Interviewer: The target is a PAS domain-containing protein from Thalassobaculum.

Target sequence: MSKIEQSLDYWQSIRGDRPTPQRIDFDPADIPGLLPNVVFLDVLDRGGDFRFRVIGDAVRSASRGNYTGQLVGSLPHITDDGPLMTALRKAVATRAPVHAPVPYAGPFKEVTLRDHLIMPLTGENGEVSHLLVTIDLVDSRR

Starting binder: MKEEFKRLLAELARDGGEELARWLYEIIVRDDDYDDEFYERKARTVKRLIARYRRERRRRRRR

Backbone model:
Amino acid sequence: MSKIEQSLDYWQSIRGDRPTPQRIDFDPADIPGLLPNVVFLDVLDRGGDFRFRVIGDAVRSASRGNYTGQLVGSLPHITDDGPLMTALRKAVATRAPVHAPVPYAGPFKEVTLRDHLIMPLTGENGEVSHLLVTIDLVDSRR
Amino acid sequence: MKEEFKRLLAELARDGGEELARWLYEIIVRDDDYDDEFYERKARTVKRLIARYRRERRRRRRR
Repeated sequence: MSKIEQSLDYWQSIRGDRPTPQRIDFDPADIPGLLPNVVFLDVLDRGGDFRFRVIGDAVRSASRGNYTGQLVGSLPHITDDGPLMTALRKAVATRAPVHAPVPYAGPFKEVTLRDHLIMPLTGENGEVSHLLVTIDLVDSRR
Repeated sequence: MKEEFKRLLAELARDGGEELARWLYEIIVRDDDYDDEFYERKARTVKRLIARYRRERRRRRRR
């Protein structure tokens, strides 16, 4: 089972009967093997931008640097109307998972990105407050 | 209970669970508004994880 399939299964397991799980339902201890490929985002301004809250070690190793605390929209290779921002906002608007096969824009020729599975989590007010993102990557340096 | 949980995360990190400990800190400790019962449950989970990591390290040494 791929990391994408495993993370979707997890997201579905924690939501129960609700259409979307709550942020508080997410427990990293449930998915320790997935964490290197996972990114946790704060949703800002109802999807206007997103902040890197936690970045898995495999994703960080494939990135130009450690983006923790930075805005997704502030990254030089990210455009506001580009595929990643569009997919993140789609997950916020639909409250449902989004597959986003965004091409790799980083510096390492050994890295291939195949998919981003973006999974929304809601806060106390019922709005999407966070996104859990699993990234299907191949990194031959690892 | 929150301070004990944080101490257990540090122990988990030293025993080979550094990334998991980092995730648990950022997801549970940093933004939390949780009561002692919640932290007690999570502390029990972390204690089991620590034991698992220690067993795995011992098996590797005995190889």

Designer: All structures and binding outcomes here are computed, with none tested experimentally.

Interviewer: Is p.Glu4Arg + p.Glu19Trp an upgrade?

Designer: Binder Glu4 has no steady contact, while Glu19 lies against target Pro36 and Asp57, hydrogen-bonding to the latter's backbone. No, a predicted downgrade from the starting design, our reference. Arg4 stays unengaged, Trp19 touches only Asp57, and binder Arg22 loses its salt bridge there. Disruption around position 19 is the likelier cause.

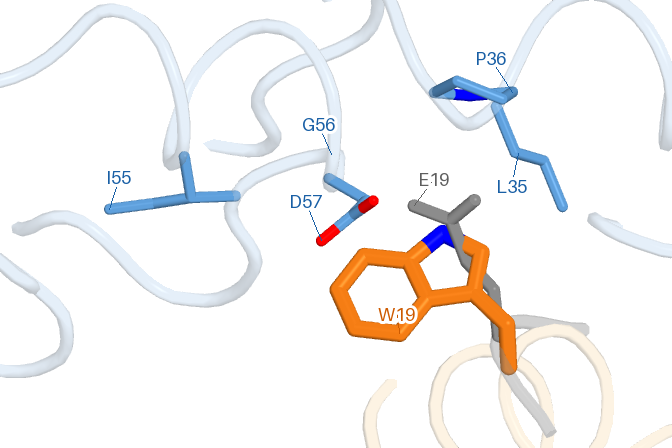
p.Glu19Trp near target Pro36 and Asp57, with the old side chain gray, the new orange and target residues blue. Each close-up shows one of several predicted models, with close polar atoms joined by dashes; the text counts only contacts that most of the models share.

Interviewer: Is it correct that p.Ile27Val outperforms the reference?

Designer: Ile27 sits against target Phe26, Pro28 and Phe40, with a backbone hydrogen bond to Arg23. Incorrect; predicted performance is on par. Valine preserves all of this, so the extra carbon seems dispensable.

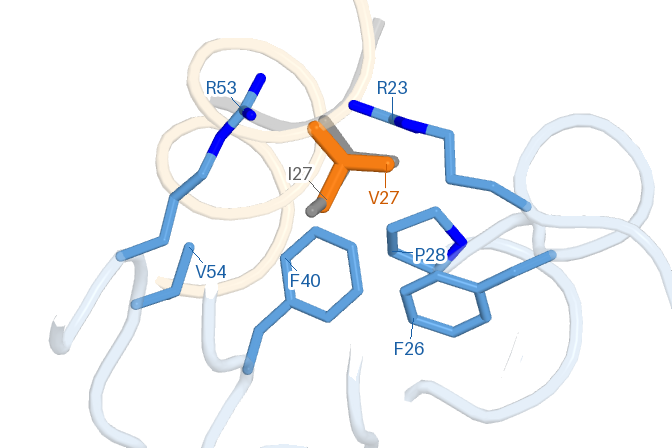
p.Ile27Val with target Phe26, Pro28 and Phe40.

Interviewer: Your call on p.Glu19Arg + p.Glu26Ile: keep, cut, or indifferent?

Designer: Glu19 lies near the like-charged target Asp57; Glu26 touches target Val54 and bonds to Arg53 through its backbone. Cut; predicted binding worsens sharply. Arg19 pairs with Asp57 and Ile26 adds packing on Arg53, but the hydrogen bonds from binder positions 19 and 22 to the target backbone disappear. They may matter more than matching charges.

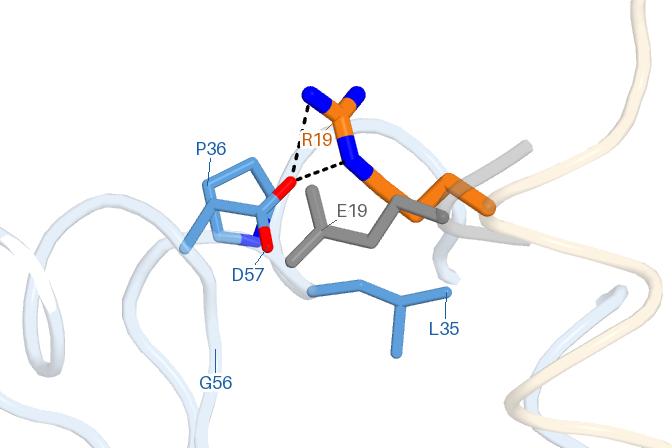
p.Glu19Arg beside target Pro36 and Asp57.

Interviewer: Is p.Glu26Arg + p.Lys42Tyr an upgrade?

Designer: Glu26 meets target Arg53 and Val54, and Lys42, in the third helix, forms a salt bridge with target Asp27. No, a modeled downgrade. Arg26 retains its contacts, while Tyr42 hydrogen-bonds to Asp27 and packs against it. Losing that charge pair could hurt, as could bringing a positive charge near Arg53.

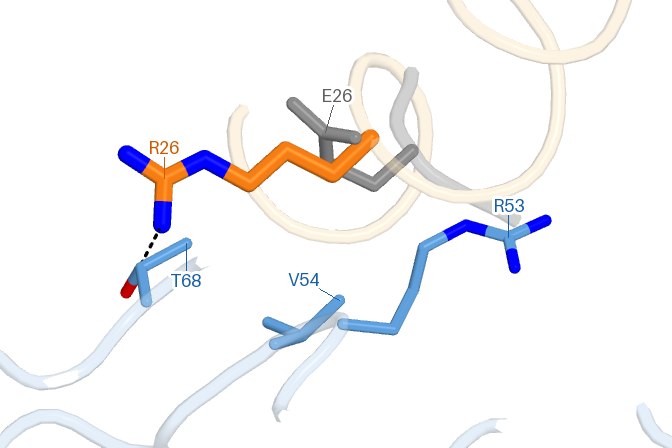
p.Glu26Arg with target Arg53 and Val54.

Interviewer: Does p.Glu19Trp + p.Trp23Leu outperform the reference?

Designer: Glu19 contacts target Pro36 and Asp57. Trp23 covers a hydrophobic patch of target Phe26, Pro28, Leu35, Val38, Val39, Phe40 and Val54. It is predicted to underperform badly. No reliable binding arrangement emerges. Leucine may be too small for the patch, though Trp19 could share the blame.

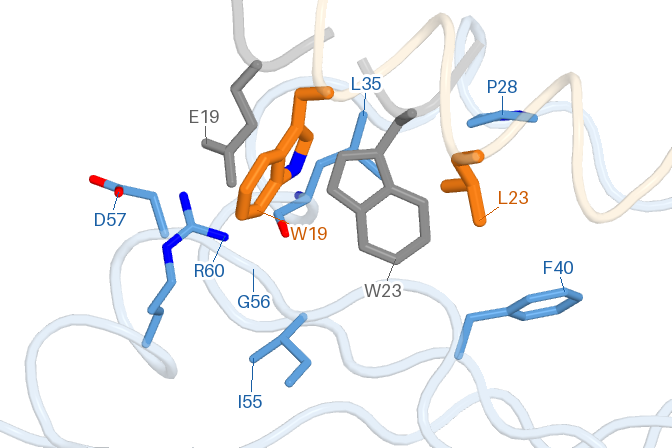
p.Glu19Trp + p.Trp23Leu with target Pro28, Leu35, Phe40 and Asp57.

Interviewer: Keep, cut, or indifferent on p.Glu19Asp + p.Arg22Glu?

Designer: Both original residues reach target Asp57, and Arg22 also hydrogen-bonds to the target's Ile55 backbone. Cut; computed binding worsens. Asp19 only grazes Asp57, and Glu22 has no lasting partner. Shortening one side chain and reversing the other's charge probably loosens this acidic edge.

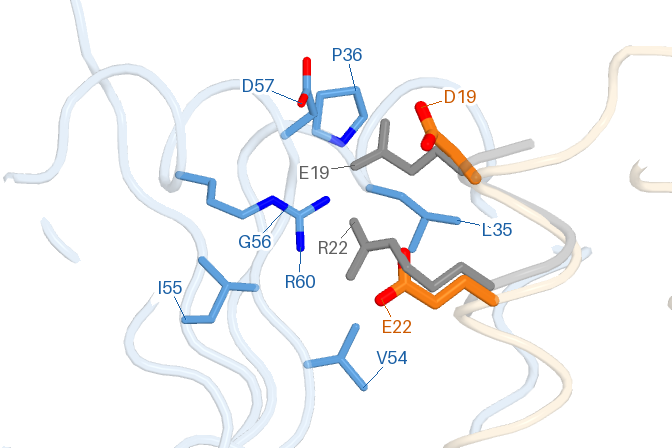
p.Glu19Asp + p.Arg22Glu near target Ile55 and Asp57.

Interviewer: Is p.Arg22Pro + p.Tyr34Phe an upgrade?

Designer: Arg22 engages target Ile55 and Asp57, while Tyr34, in a binder loop, rests on target Ile24. No, a predicted downgrade. Phe34 still meets Ile24, but Pro22 loses hold of the target. Proline also lacks the backbone hydrogen that helices use, making it the likelier culprit.

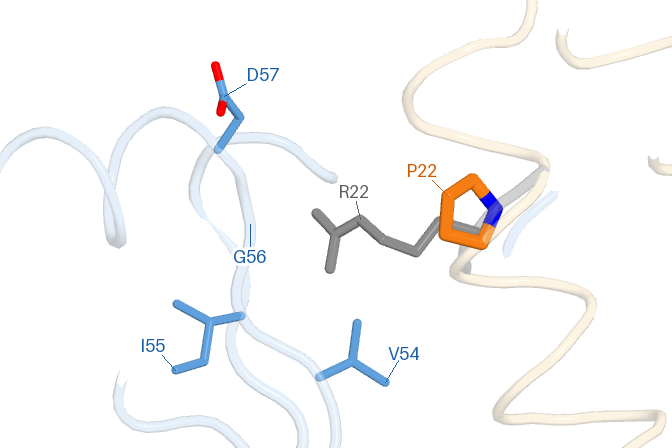
p.Arg22Pro near target Ile55 and Asp57.

Interviewer: Is it correct that p.Arg22Asn + p.Lys42Asn outperforms the reference?

Designer: The originals form salt bridges with target Asp57 and Asp27, respectively. Incorrect; it underperforms in the prediction. Asn22 just brushes target Val54, and Asn42 hydrogen-bonds to Asp27. Short, neutral replacements seem a poor trade, though either could be responsible.

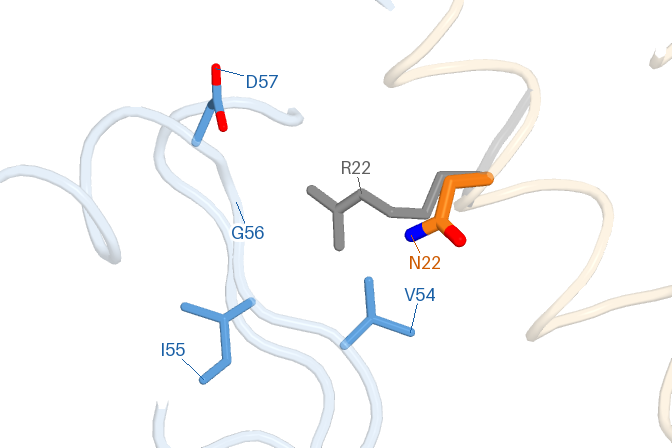
p.Arg22Asn near target Val54 and Asp57.

Interviewer: Your call on p.Leu24Gly + p.Tyr34Phe?

Designer: Leu24 leans on target Pro28, and Tyr34 on target Ile24. Cut; modeled binding worsens. Phe34 holds its contact, whereas Gly24 hardly reaches Pro28. Glycine removes packing and tends to destabilize helices, which may explain the loss.

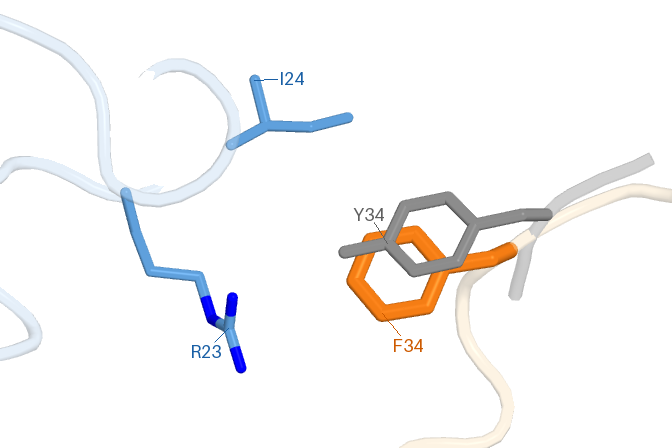
p.Tyr34Phe with target Arg23 and Ile24.

Interviewer: Is p.Thr45Arg an upgrade?

Designer: Thr45, in the third helix, only skims target Ala29. Yes, a predicted upgrade, and it becomes the reference. Arg45 forms salt bridges with target Asp27 and Asp30, hydrogen-bonds to the Ala29 backbone and packs against Ala29 and Asp30. Its length and charge apparently suit an acidic patch that threonine cannot span.

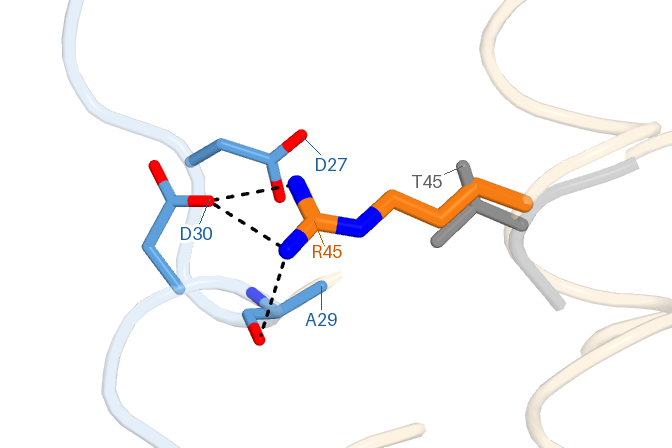
p.Thr45Arg with target Asp27, Ala29 and Asp30.

Interviewer: Does p.Tyr34Leu outperform that reference?

Designer: Tyr34 lies against target Ile24. No, it is expected to underperform. Leu34 makes only glancing contact, suggesting that an aromatic ring's reach matters here.

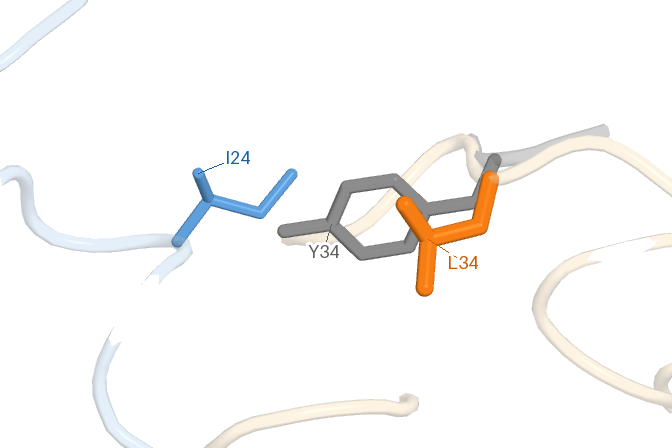
p.Tyr34Leu beside target Ile24.

Interviewer: Keep, cut, or indifferent on p.Ile27Val + p.Ile28His?

Designer: Ile27 meets target Phe26, Pro28 and Phe40; Ile28 scarcely touches target Asp27. Keep; predicted binding improves, and both mutations join Arg45 in the reference. Val27 preserves the packing, His28 settles against Asp27, and binder Asp32 gains a salt bridge with target Arg53. Valine alone was neutral earlier, which points to histidine, though it never appears without valine.

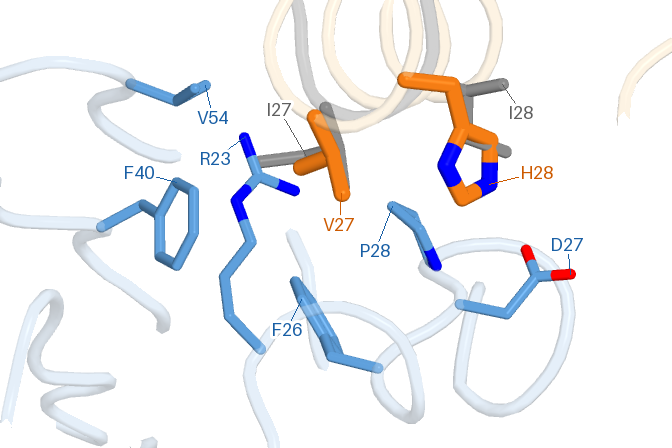
p.Ile27Val + p.Ile28His with target Phe26, Asp27, Pro28 and Phe40.

Interviewer: Is p.Arg30Lys + p.Tyr34Phe an upgrade?

Designer: Arg30 bonds to target Arg53 through its backbone, and Tyr34 touches target Ile24. No, more of a sidegrade in the prediction. Both contacts survive, as is plausible when charge and ring are conserved.

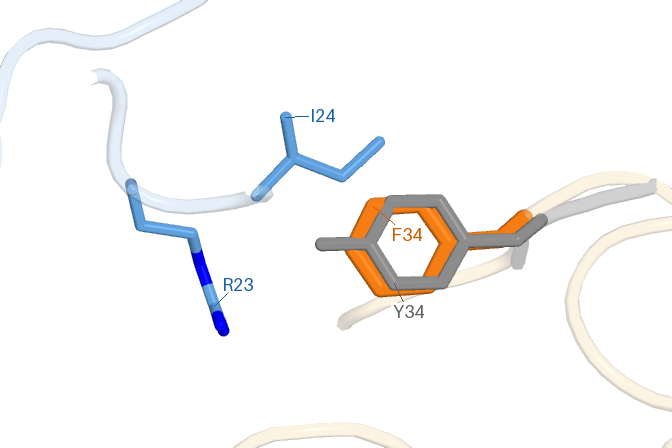
p.Tyr34Phe near target Arg23 and Ile24.

Interviewer: Is it correct that p.Tyr34Phe alone outperforms the reference?

Designer: Again, Tyr34 rests on target Ile24. Incorrect; computed performance is on par. Phe34 packs there too, so the hydroxyl looks optional. That also points toward Pro22 and Gly24 as the liabilities in the earlier pairings.

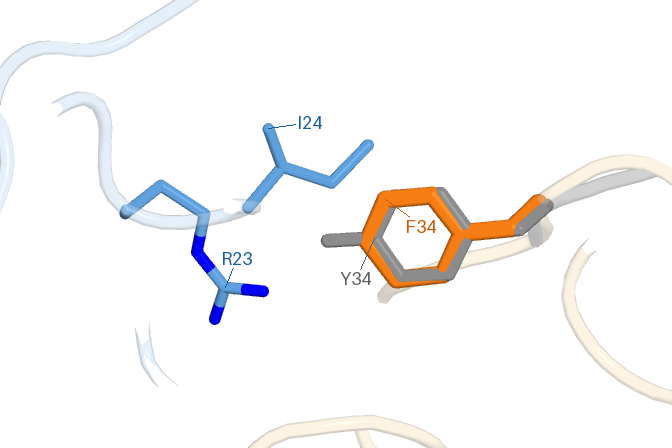
p.Tyr34Phe alone, with target Arg23 and Ile24.

Interviewer: Your call on p.Leu20Phe + p.Arg45Gln?

Designer: Leu20 touches target Pro28, and Arg45 bridges target Asp27 and Asp30. Cut; predicted binding worsens greatly. Phe20 spreads onto target Ala29, Pro32 and Leu35, but Gln45 trades both salt bridges for a hydrogen bond to Asp27. The lost charge probably hurts, although the bulkier Phe20 may contribute.

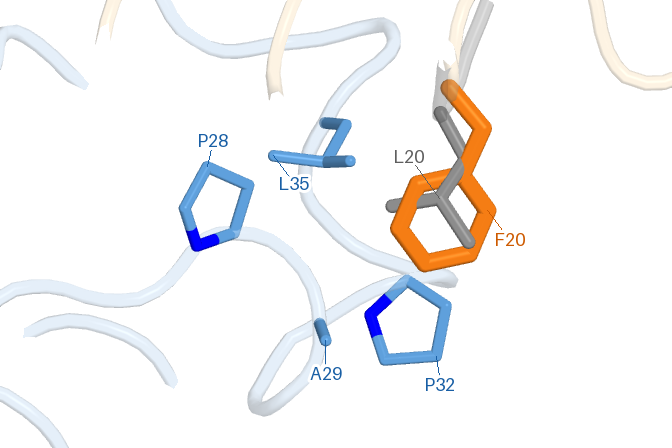
p.Leu20Phe with target Pro28, Ala29, Pro32 and Leu35.

Interviewer: Is p.Trp23Phe an upgrade?

Designer: Trp23 fills the target's central hydrophobic patch. No, a modeled sidegrade. Phe23 gives up target Phe26, Val39 and Phe40, retains Pro28, Leu35, Val38 and Val54, and adds Ile55 and Gly56. A smaller aromatic ring apparently finds a comparable fit.

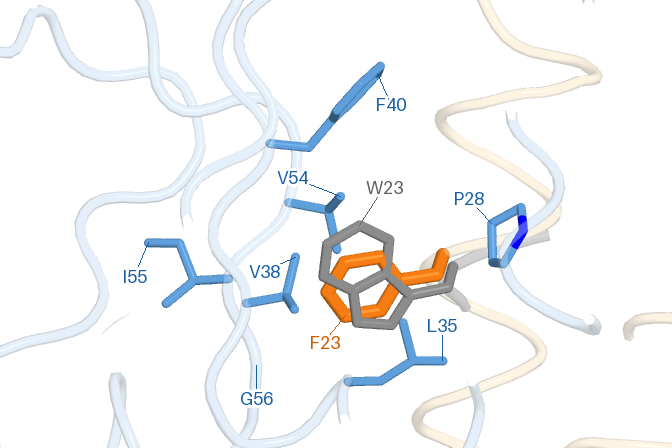
p.Trp23Phe among target Pro28, Leu35, Val38 and Val54.

Interviewer: Does p.Glu26Ile outperform the reference?

Designer: Glu26 touches target Val54 and bonds to Arg53 through its backbone. No, predicted performance is level. Ile26 keeps both and packs against Arg53, while binder Arg30 loses its hydrogen bond there. This suggests Arg19 drove the earlier sharp drop, although the reference has since changed.

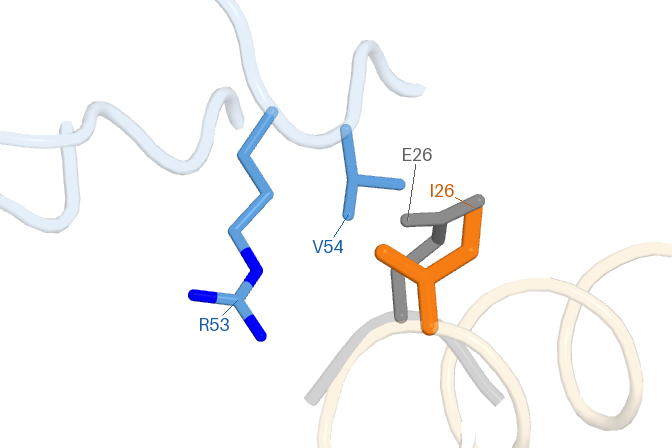
p.Glu26Ile with target Arg53 and Val54.

Interviewer: Keep, cut, or indifferent on p.Arg22Phe + p.Phe38Leu?

Designer: Arg22 engages target Ile55 and Asp57, and Phe38 packs against target Ile24. Indifferent; predicted binding is flat. Phe22 rests on target Val54 instead, and Leu38 nearly loses Ile24. The new packing may offset the lost bonds, so Arg22's salt bridge seems replaceable.

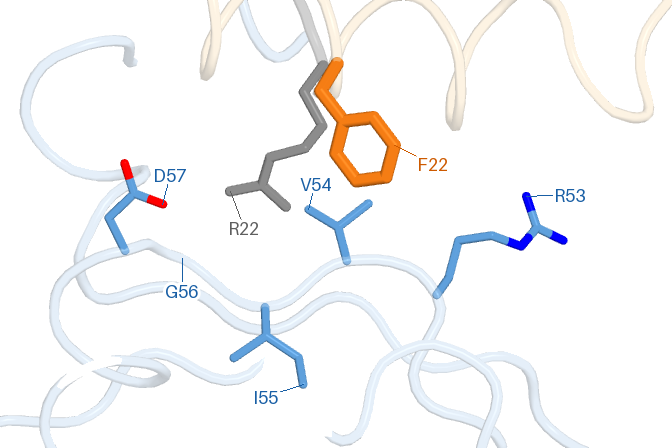
p.Arg22Phe near target Val54, Ile55 and Asp57.

Interviewer: Which design comes out best?

Designer: The one with p.Ile27Val + p.Ile28His + p.Thr45Arg. It is predicted to bind better than the start, with a confidently modeled interface.

Final binder: MKEEFKRLLAELARDGGEELARWLYEVHVRDDDYDDEFYERKARRVKRLIARYRRERRRRRRR

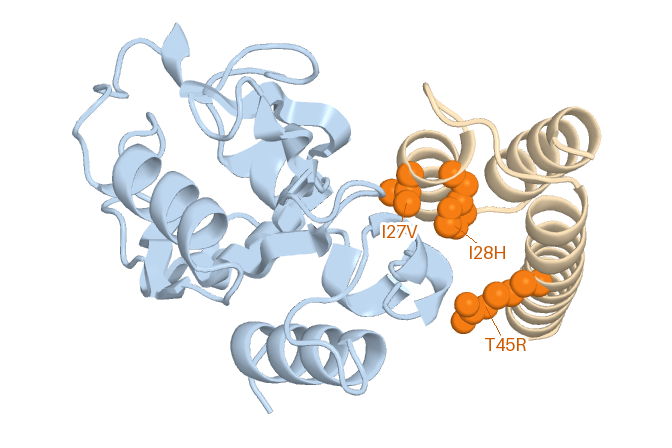
The final complex, with the target pale blue, the binder pale orange and side chains that differ from the start as orange spheres.

Interviewer: What does this target want from a binder?

Designer: The predictions favor an aromatic residue at binder position 23, with hydrophobic side chains at 20, 24 and 27 surrounding target Pro28. Near the target's acidic Asp27 and Asp30, they favor Arg45 and Lys42, with His28 alongside. Position 34 needs a ring against target Ile24. At the target's Asp57 edge, they favor Glu19 despite the like charge, and a large residue at 22, either arginine or perhaps phenylalanine.

They argue against leucine at 34. With less certainty, because the mutations came in pairs, they also disfavor replacing Glu19, shrinking 23 to leucine, neutralizing 42 or 45, and putting proline or glycine in the binding helix.